An arginine on a loop of the target, a phosphocholine cytidylyltransferase family protein from Bacillota, meets acidic side chains on helix 1 of a 75-residue minibinder. Helix 3 of the binder covers the rest of the site, mostly loops bearing aromatic and charged residues.

Target sequence: MSKIDNAIIMAAGFGTRMRPLTYETPKPLIPVHGQPMIESVIAGLHQNNIEDITVVVGYLGEQFNYLPTKYPGIKLISNPYYDRYNNISSLYVARNELKNTVILDGDQLIMNPQILRREFKNSGYAGTKINGWSDEWIMHIDEQNKIVSCDRDGNDHGWRLYSLSKWTAEDSKKLKVYLTQDFENNERHDIYWDDIAMFEHFDDFSLEMMPINADDIVEIDSIDQLKKVNSLK

Starting binder sequence: MTKQERQAKALIARLDVIMDLAETANLDELAELQAEHDEIVAIAARQGNDPRVKEPLRLARGHLREQTYRRKRKQ

Folding the sequences together gives this model.
Amino acid sequence: MSKIDNAIIMAAGFGTRMRPLTYETPKPLIPVHGQPMIESVIAGLHQNNIEDITVVVGYLGEQFNYLPTKYPGIKLISNPYYDRYNNISSLYVARNELKNTVILDGDQLIMNPQILRREFKNSGYAGTKINGWSDEWIMHIDEQNKIVSCDRDGNDHGWRLYSLSKWTAEDSKKLKVYLTQDFENNERHDIYWDDIAMFEHFDDFSLEMMPINADDIVEIDSIDQLKKVNSLK
Amino acid sequence: MTKQERQAKALIARLDVIMDLAETANLDELAELQAEHDEIVAIAARQGNDPRVKEPLRLARGHLREQTYRRKRKQ
Repeated sequence: MSKIDNAIIMAAGFGTRMRPLTYETPKPLIPVHGQPMIESVIAGLHQNNIEDITVVVGYLGEQFNYLPTKYPGIKLISNPYYDRYNNISSLYVARNELKNTVILDGDQLIMNPQILRREFKNSGYAGTKINGWSDEWIMHIDEQNKIVSCDRDGNDHGWRLYSLSKWTAEDSKKLKVYLTQDFENNERHDIYWDDIAMFEHFDDFSLEMMPINADDIVEIDSIDQLKKVNSLK
Repeated sequence: MTKQERQAKALIARLDVIMDLAETANLDELAELQAEHDEIVAIAARQGNDPRVKEPLRLARGHLREQTYRRKRKQ
């Protein structure tokens, strides 16, 4: 049994599907019911006594500068590669923060803070069982919830992946080694950091699917979805 | 509307079309969209690099990179 030491919040991305809003506002800072989405994530972490929080910024990164003032204990790390390389670069620049770590995107709403509980058994990703076709990453599991494969282009059965993962200190050490090898030595600049343990080095990890309820995280990927969520309380 | 504003809006409109087309483009089509993006960069530079075009240019480049990654992993 491991216990989360810290969090890494990914906030460097462009949010292209939220344009024109994201031409001027980074997606994690778009308000939902008057609150920037990333502050929902921070609140969920704080409710679980996770106060060592690193936010990786890039696109419009200066707009995040208020966070360490408003939330003592938050650190910002700038990803200088955000406009050139894929998100492997975001975990790469934060790799020294990897311990017993929860990693999650800042552009989502945490509706159930209990999913951010500190106690966990194995490294892995949050998921929900799909009902019908999903275009997301779809995890396939054994009887012990061990991830045995993942479809990156969707499926009609399995468990859809959420941007919420927990990493033991042992697996974080491996992840850091592979990040360095793939990013620096092999110039793998065009992949997701999630590709490292789920595909590129899959046999070196034993990842768990950690079940959550579909309503525990709300993802907003369009202006229409934003309007819909804002119309609900 | 000033000439600079009209020029910037015209480039942004082309970038929006590029990003929409990239969603369903194959690798050959993505290469063509990348070439059009490169042309827009050159046009923006000749027009004085209006700050209104800066972030849309970055968004479009990132989106093309993402879609290229998604097509390549299917091969």

All structures and binding changes here are computed rather than measured. Each round applies one or more swaps to the parent sequence, the best binder so far.

In round 1, the D20A+R61K+H63Y+R73K variant is predicted to engage the target far less strongly than the parent sequence. Binder D20, R61 and R73 originally form salt bridges with target R19, D83 and D153, respectively, while binder H63 rests on target T16. The variant cannot be placed reliably, and no single swap can be blamed.

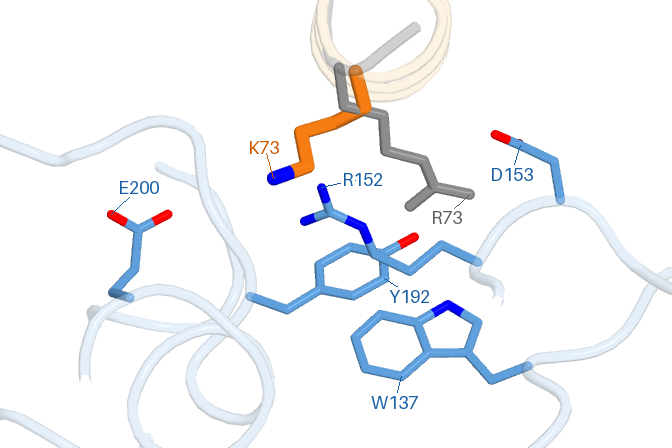
R73K is overlaid on the parent pose near target R152 and D153, with the old side chain gray, the new one orange and target residues blue. In every panel, a dashed line is a polar contact in that particular model; only those that persist from model to model count as bonds in the text.

In round 2, the D20K variant is predicted to bind much worse. On helix 1, D20 pairs with target R19. No reliable pose emerges for lysine, but replacing that attraction with a like charge plausibly explains the loss.

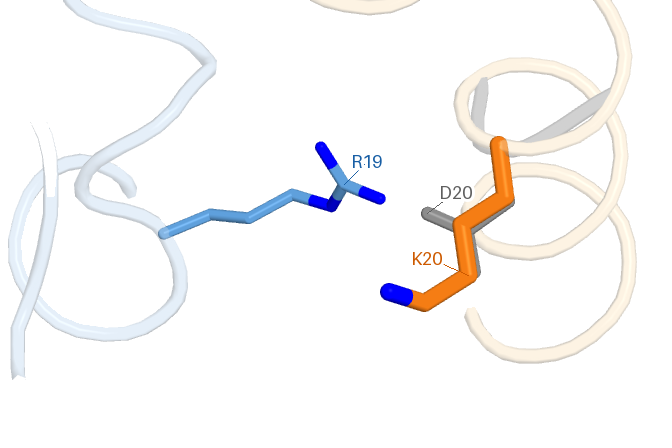
D20K is overlaid on the parent pose beside target R19.

Against the parent sequence, E23D+E55L+H63L+R73F likely loses on predicted binding in round 3. Binder E23 only grazes target R17, whereas binder E55 lies against target Y59 and L60, and binder H63 against target T16. Phenylalanine cannot reproduce the salt bridge from binder R73 to target D153 or its hydrogen bond to the target R152 backbone. Without a dependable pose, the cause remains open.

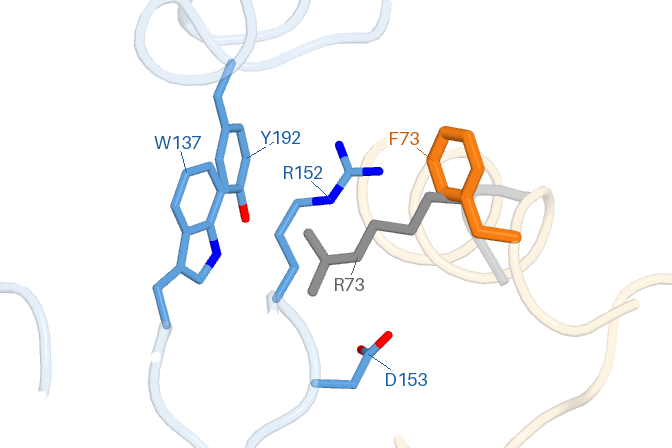
R73F is overlaid on the parent pose near target W137, R152 and D153.

Introducing D16E+M19F+D20E+Y69W in round 4 brings a large decline in computed binding. The helix 1 swaps enlarge the side chains around target R19. On helix 3, tryptophan replaces a tyrosine that lies against target D190, I191 and Y192 and hydrogen-bonds to D195. Crowding is possible, but the variant's placement is uncertain.

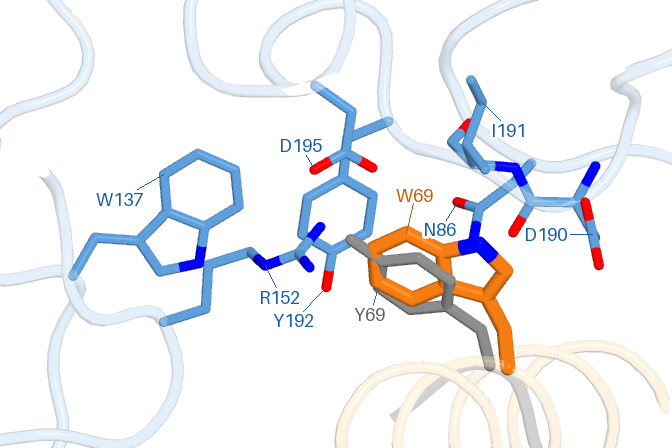
Y69W is overlaid on the parent pose among target D190, I191, Y192 and D195.

In round 5, the D16E variant is predicted to engage the target far more weakly than the parent sequence. Binder D16 makes a salt bridge and a backbone hydrogen bond with target R19, and also hydrogen-bonds to target Y23. Glutamate keeps the charge but yields no trustworthy pose, suggesting that this network needs the shorter reach of aspartate.

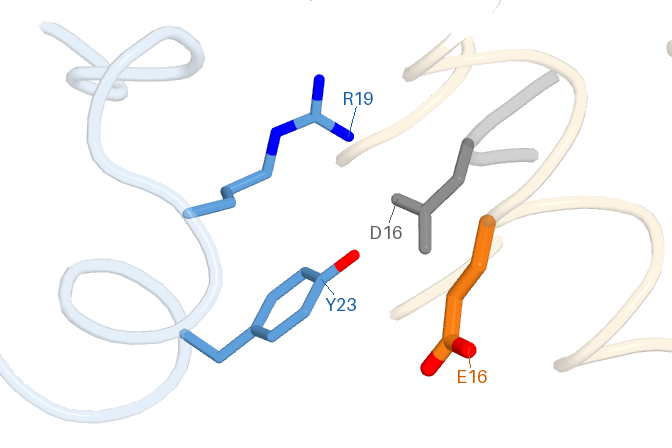
D16E is shown with target R19 and Y23.

The I12V+P56M+R58E+R65D variant of round 6 binds much worse in the model. In the parent sequence, I12 and P56 touch target Y23, R58 pairs with target D83, and R65 hydrogen-bonds to the target backbone at D83 and R84. The new acids could repel target D83, although the pose is unresolved and the swaps are not separated.

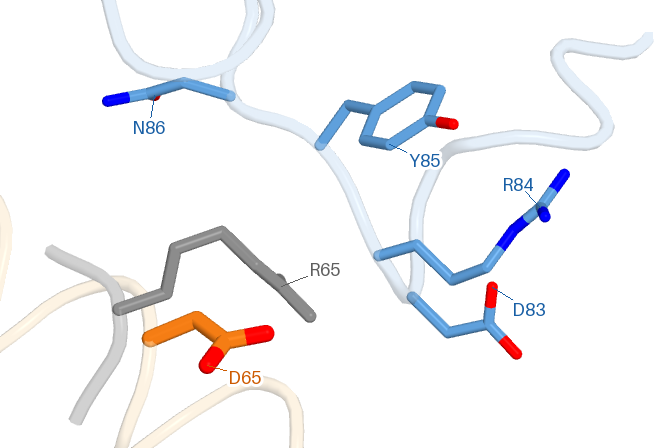
R65D is shown with target D83, R84, Y85 and N86.

In round 7, L59M likely wins on predicted binding by a wide margin and is carried forward. Leucine at this helix 3 position contacts target F14, Y23 and Y59. Methionine keeps these and also reaches target T16, R19 and T22, while binder E55 loses touch with target L60. The longer, flexible nonpolar chain appears to fill this pocket better than branched leucine.

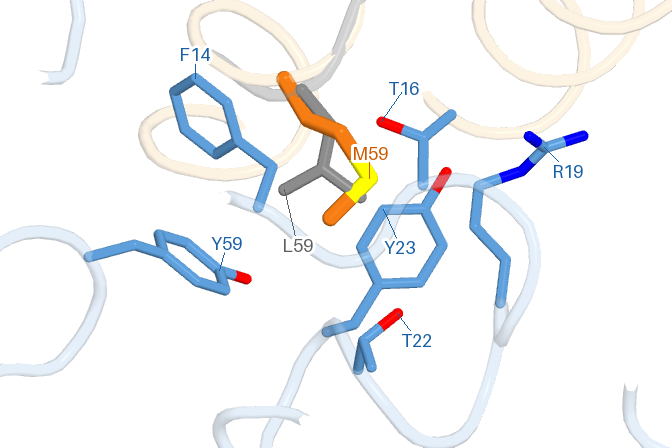
L59M is shown among target F14, T16, R19, T22, Y23 and Y59.

Introducing R73D in round 8 produces a steep drop in computed binding. Aspartate gains a salt bridge to target R152 but gives up the hydrogen bond to that residue's backbone and the salt bridge to target D153. Binder R61 also loses its bonds to target D83. These losses seem to outweigh the removal of a like charge beside target R152.

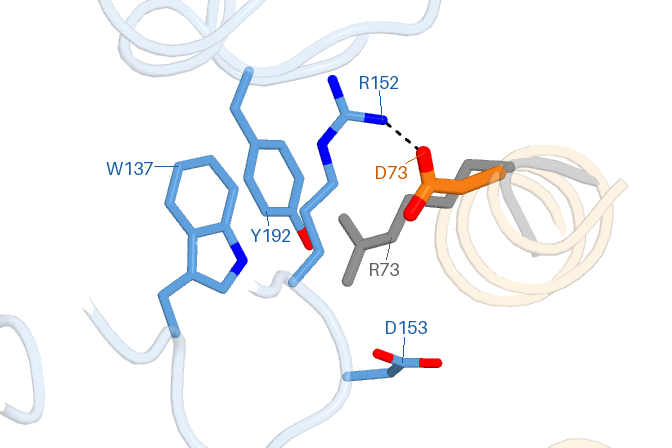
R73D is shown near target W137, R152 and D153.

In round 9, the D20Y variant is expected to engage the target less strongly than the parent sequence. Tyrosine only brushes target R19, where aspartate forms a salt bridge. Together with D20K, this points to a need for negative charge at binder position 20.

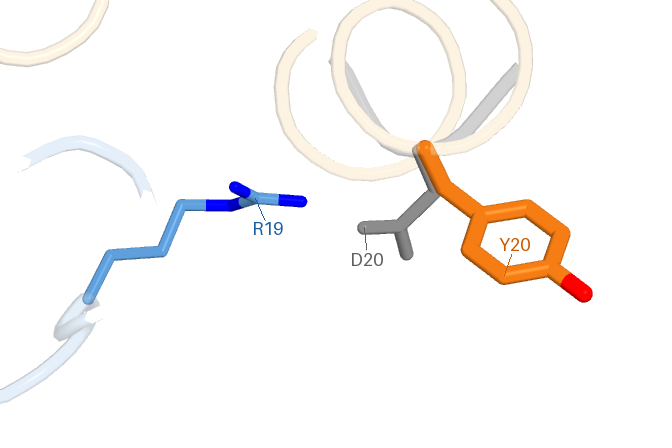
D20Y is shown beside target R19.

The E55N variant of round 10 is predicted to bind better and becomes the parent sequence. On helix 3, asparagine preserves the contact with target Y59 and adds a hydrogen bond to the backbone of target Y23. Unlike a carboxylate, its amide can donate hydrogen bonds, which may account for the gain.

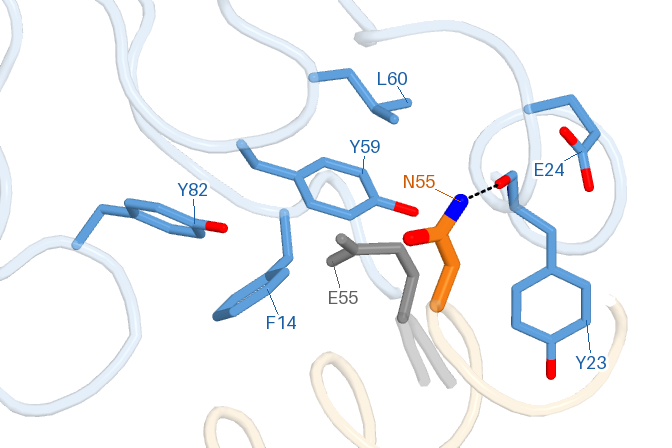
E55N is shown with target Y23, E24, Y59 and L60.

Against this parent sequence, N55V+P56M+R61K+G62W likely loses on modelled binding in round 11. Binder W62 settles against target F14 and D83 and hydrogen-bonds to the Y85 backbone, while binder M56 maintains the contact with target Y23. However, binder V55 lacks the bond to the target Y23 backbone, binder K61 drops the salt bridge to target D83, and binder M59 slips off target T22. The added contacts apparently fail to compensate.

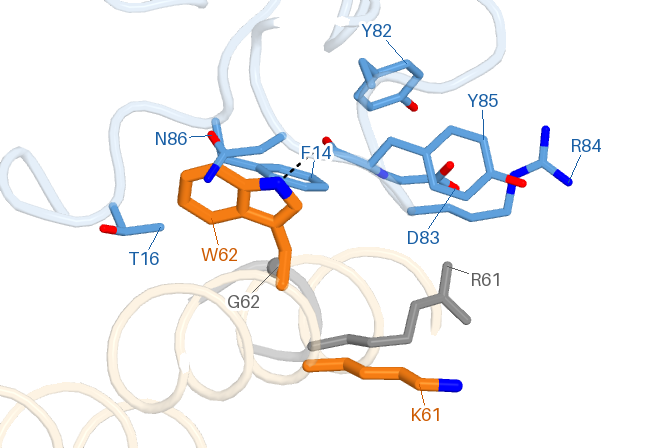
G62W and R61K are shown near target F14, D83 and Y85.

Introducing R58A in round 12 gives essentially no shift in computed binding, and the parent sequence stays. Alanine on helix 3 loses the hydrogen bond to target Y82 but still touches target F14, so arginine's charged tip seems to contribute little overall.

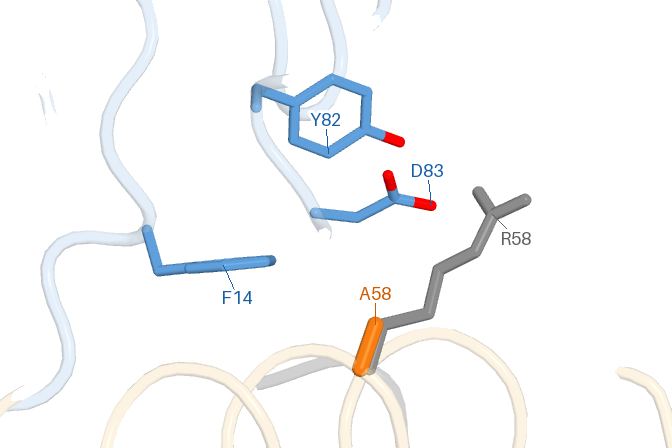
R58A is shown with target F14, Y82 and D83.

In round 13, the R70E variant is predicted to engage the target about as strongly as the parent sequence and is not kept. Arginine scarcely reaches target Y192, whereas glutamate hydrogen-bonds to it but sits near the like charge of target D153. Binder K74 gains a salt bridge to that aspartate, while binder E66 and R73 lose hydrogen bonds. These effects may cancel.

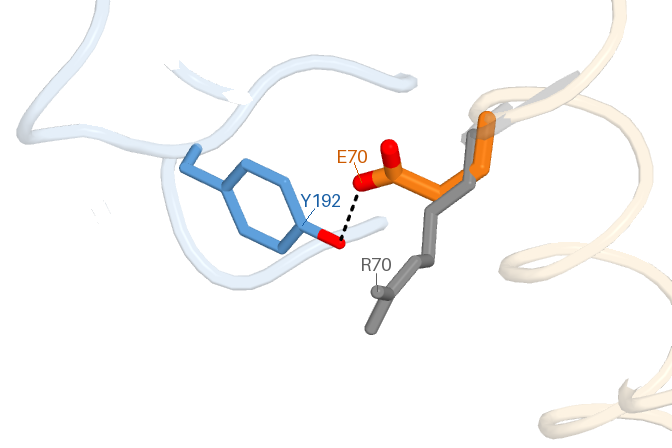
R70E is shown beside target Y192.

The R58A+G62N+Y69V+R70E variant of round 14 binds better in the model, and all four swaps are carried forward. Binder N62 rests against target F14, which glycine hardly reaches. Of tyrosine's contacts, binder V69 retains only target D190. Binder R65 gains a salt bridge to target D190 and a hydrogen bond to N86, while binder E66 releases target N86 and Y192. Since R58A and R70E are each neutral alone, the gain may come from G62N, Y69V or the swaps acting together.

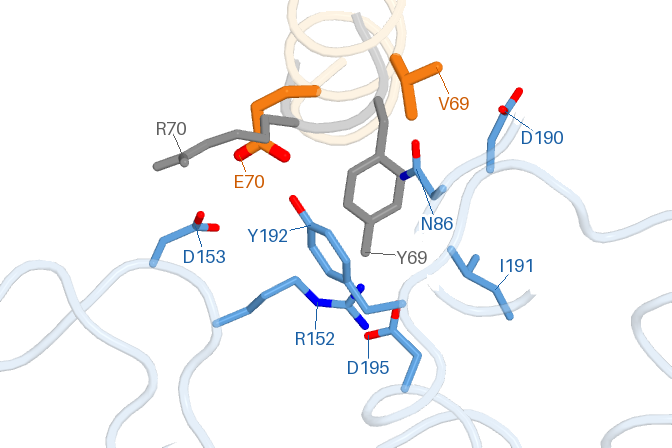
Y69V and R70E are shown near target D153, D190 and Y192.

In round 15, M59K likely loses heavily on predicted binding against the parent sequence. Methionine fills the pocket lined by target F14, Y23 and Y59, whereas lysine gives no credible pose. Though similarly long and flexible, it would presumably bury a positive charge close to target R19.

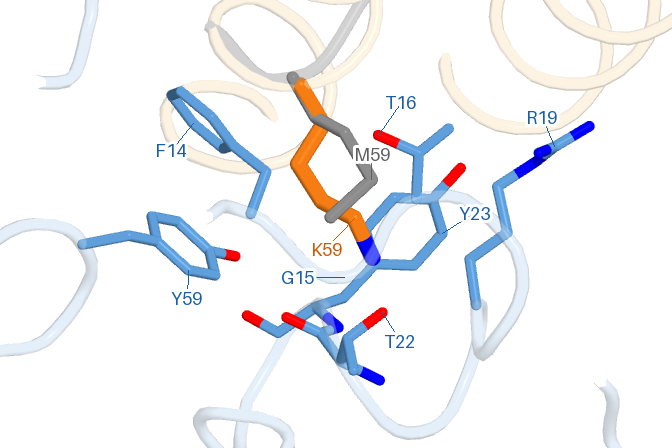
M59K is overlaid on the parent pose among target F14, R19, Y23 and Y59.

The best design overall is the round 14 variant, which carries E55N+R58A+L59M+G62N+Y69V+R70E. Its interface is confidently modelled, and it is predicted to bind far better than the start.

Final binder sequence: MTKQERQAKALIARLDVIMDLAETANLDELAELQAEHDEIVAIAARQGNDPRVKNPLAMARNHLREQTVERKRKQ

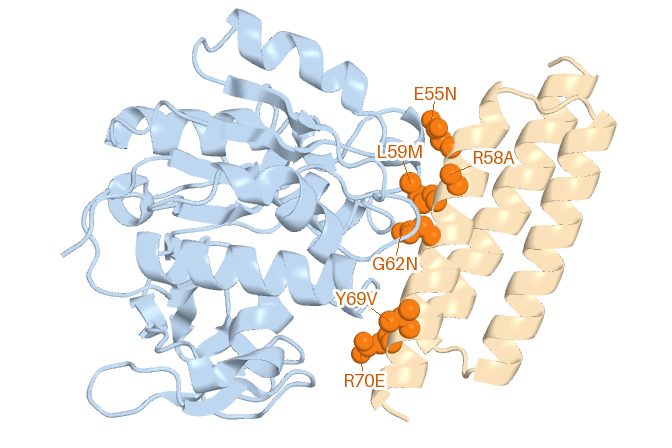
The whole final complex shows the target in pale blue and the binder in pale orange, with side chains that differ from the start as orange spheres.

The predictions favor a binder anchored around target R19 and Y23. On helix 1, that means aspartates at positions 16 and 20, with nonpolar I12 and M19 alongside. On helix 3, it means methionine at 59 in the aromatic pocket and asparagine at 55 to bond with the target backbone. Binder R65 and R73 extend the interface by pairing with target D190 and D153, respectively. Binder positions 58 and 70 tolerate the swaps tried, while N62 and V69 have support only in combination. The predictions argue against a longer acid at binder position 16, loss of the acid at 20, a positive charge at 59 and charge reversal at 73.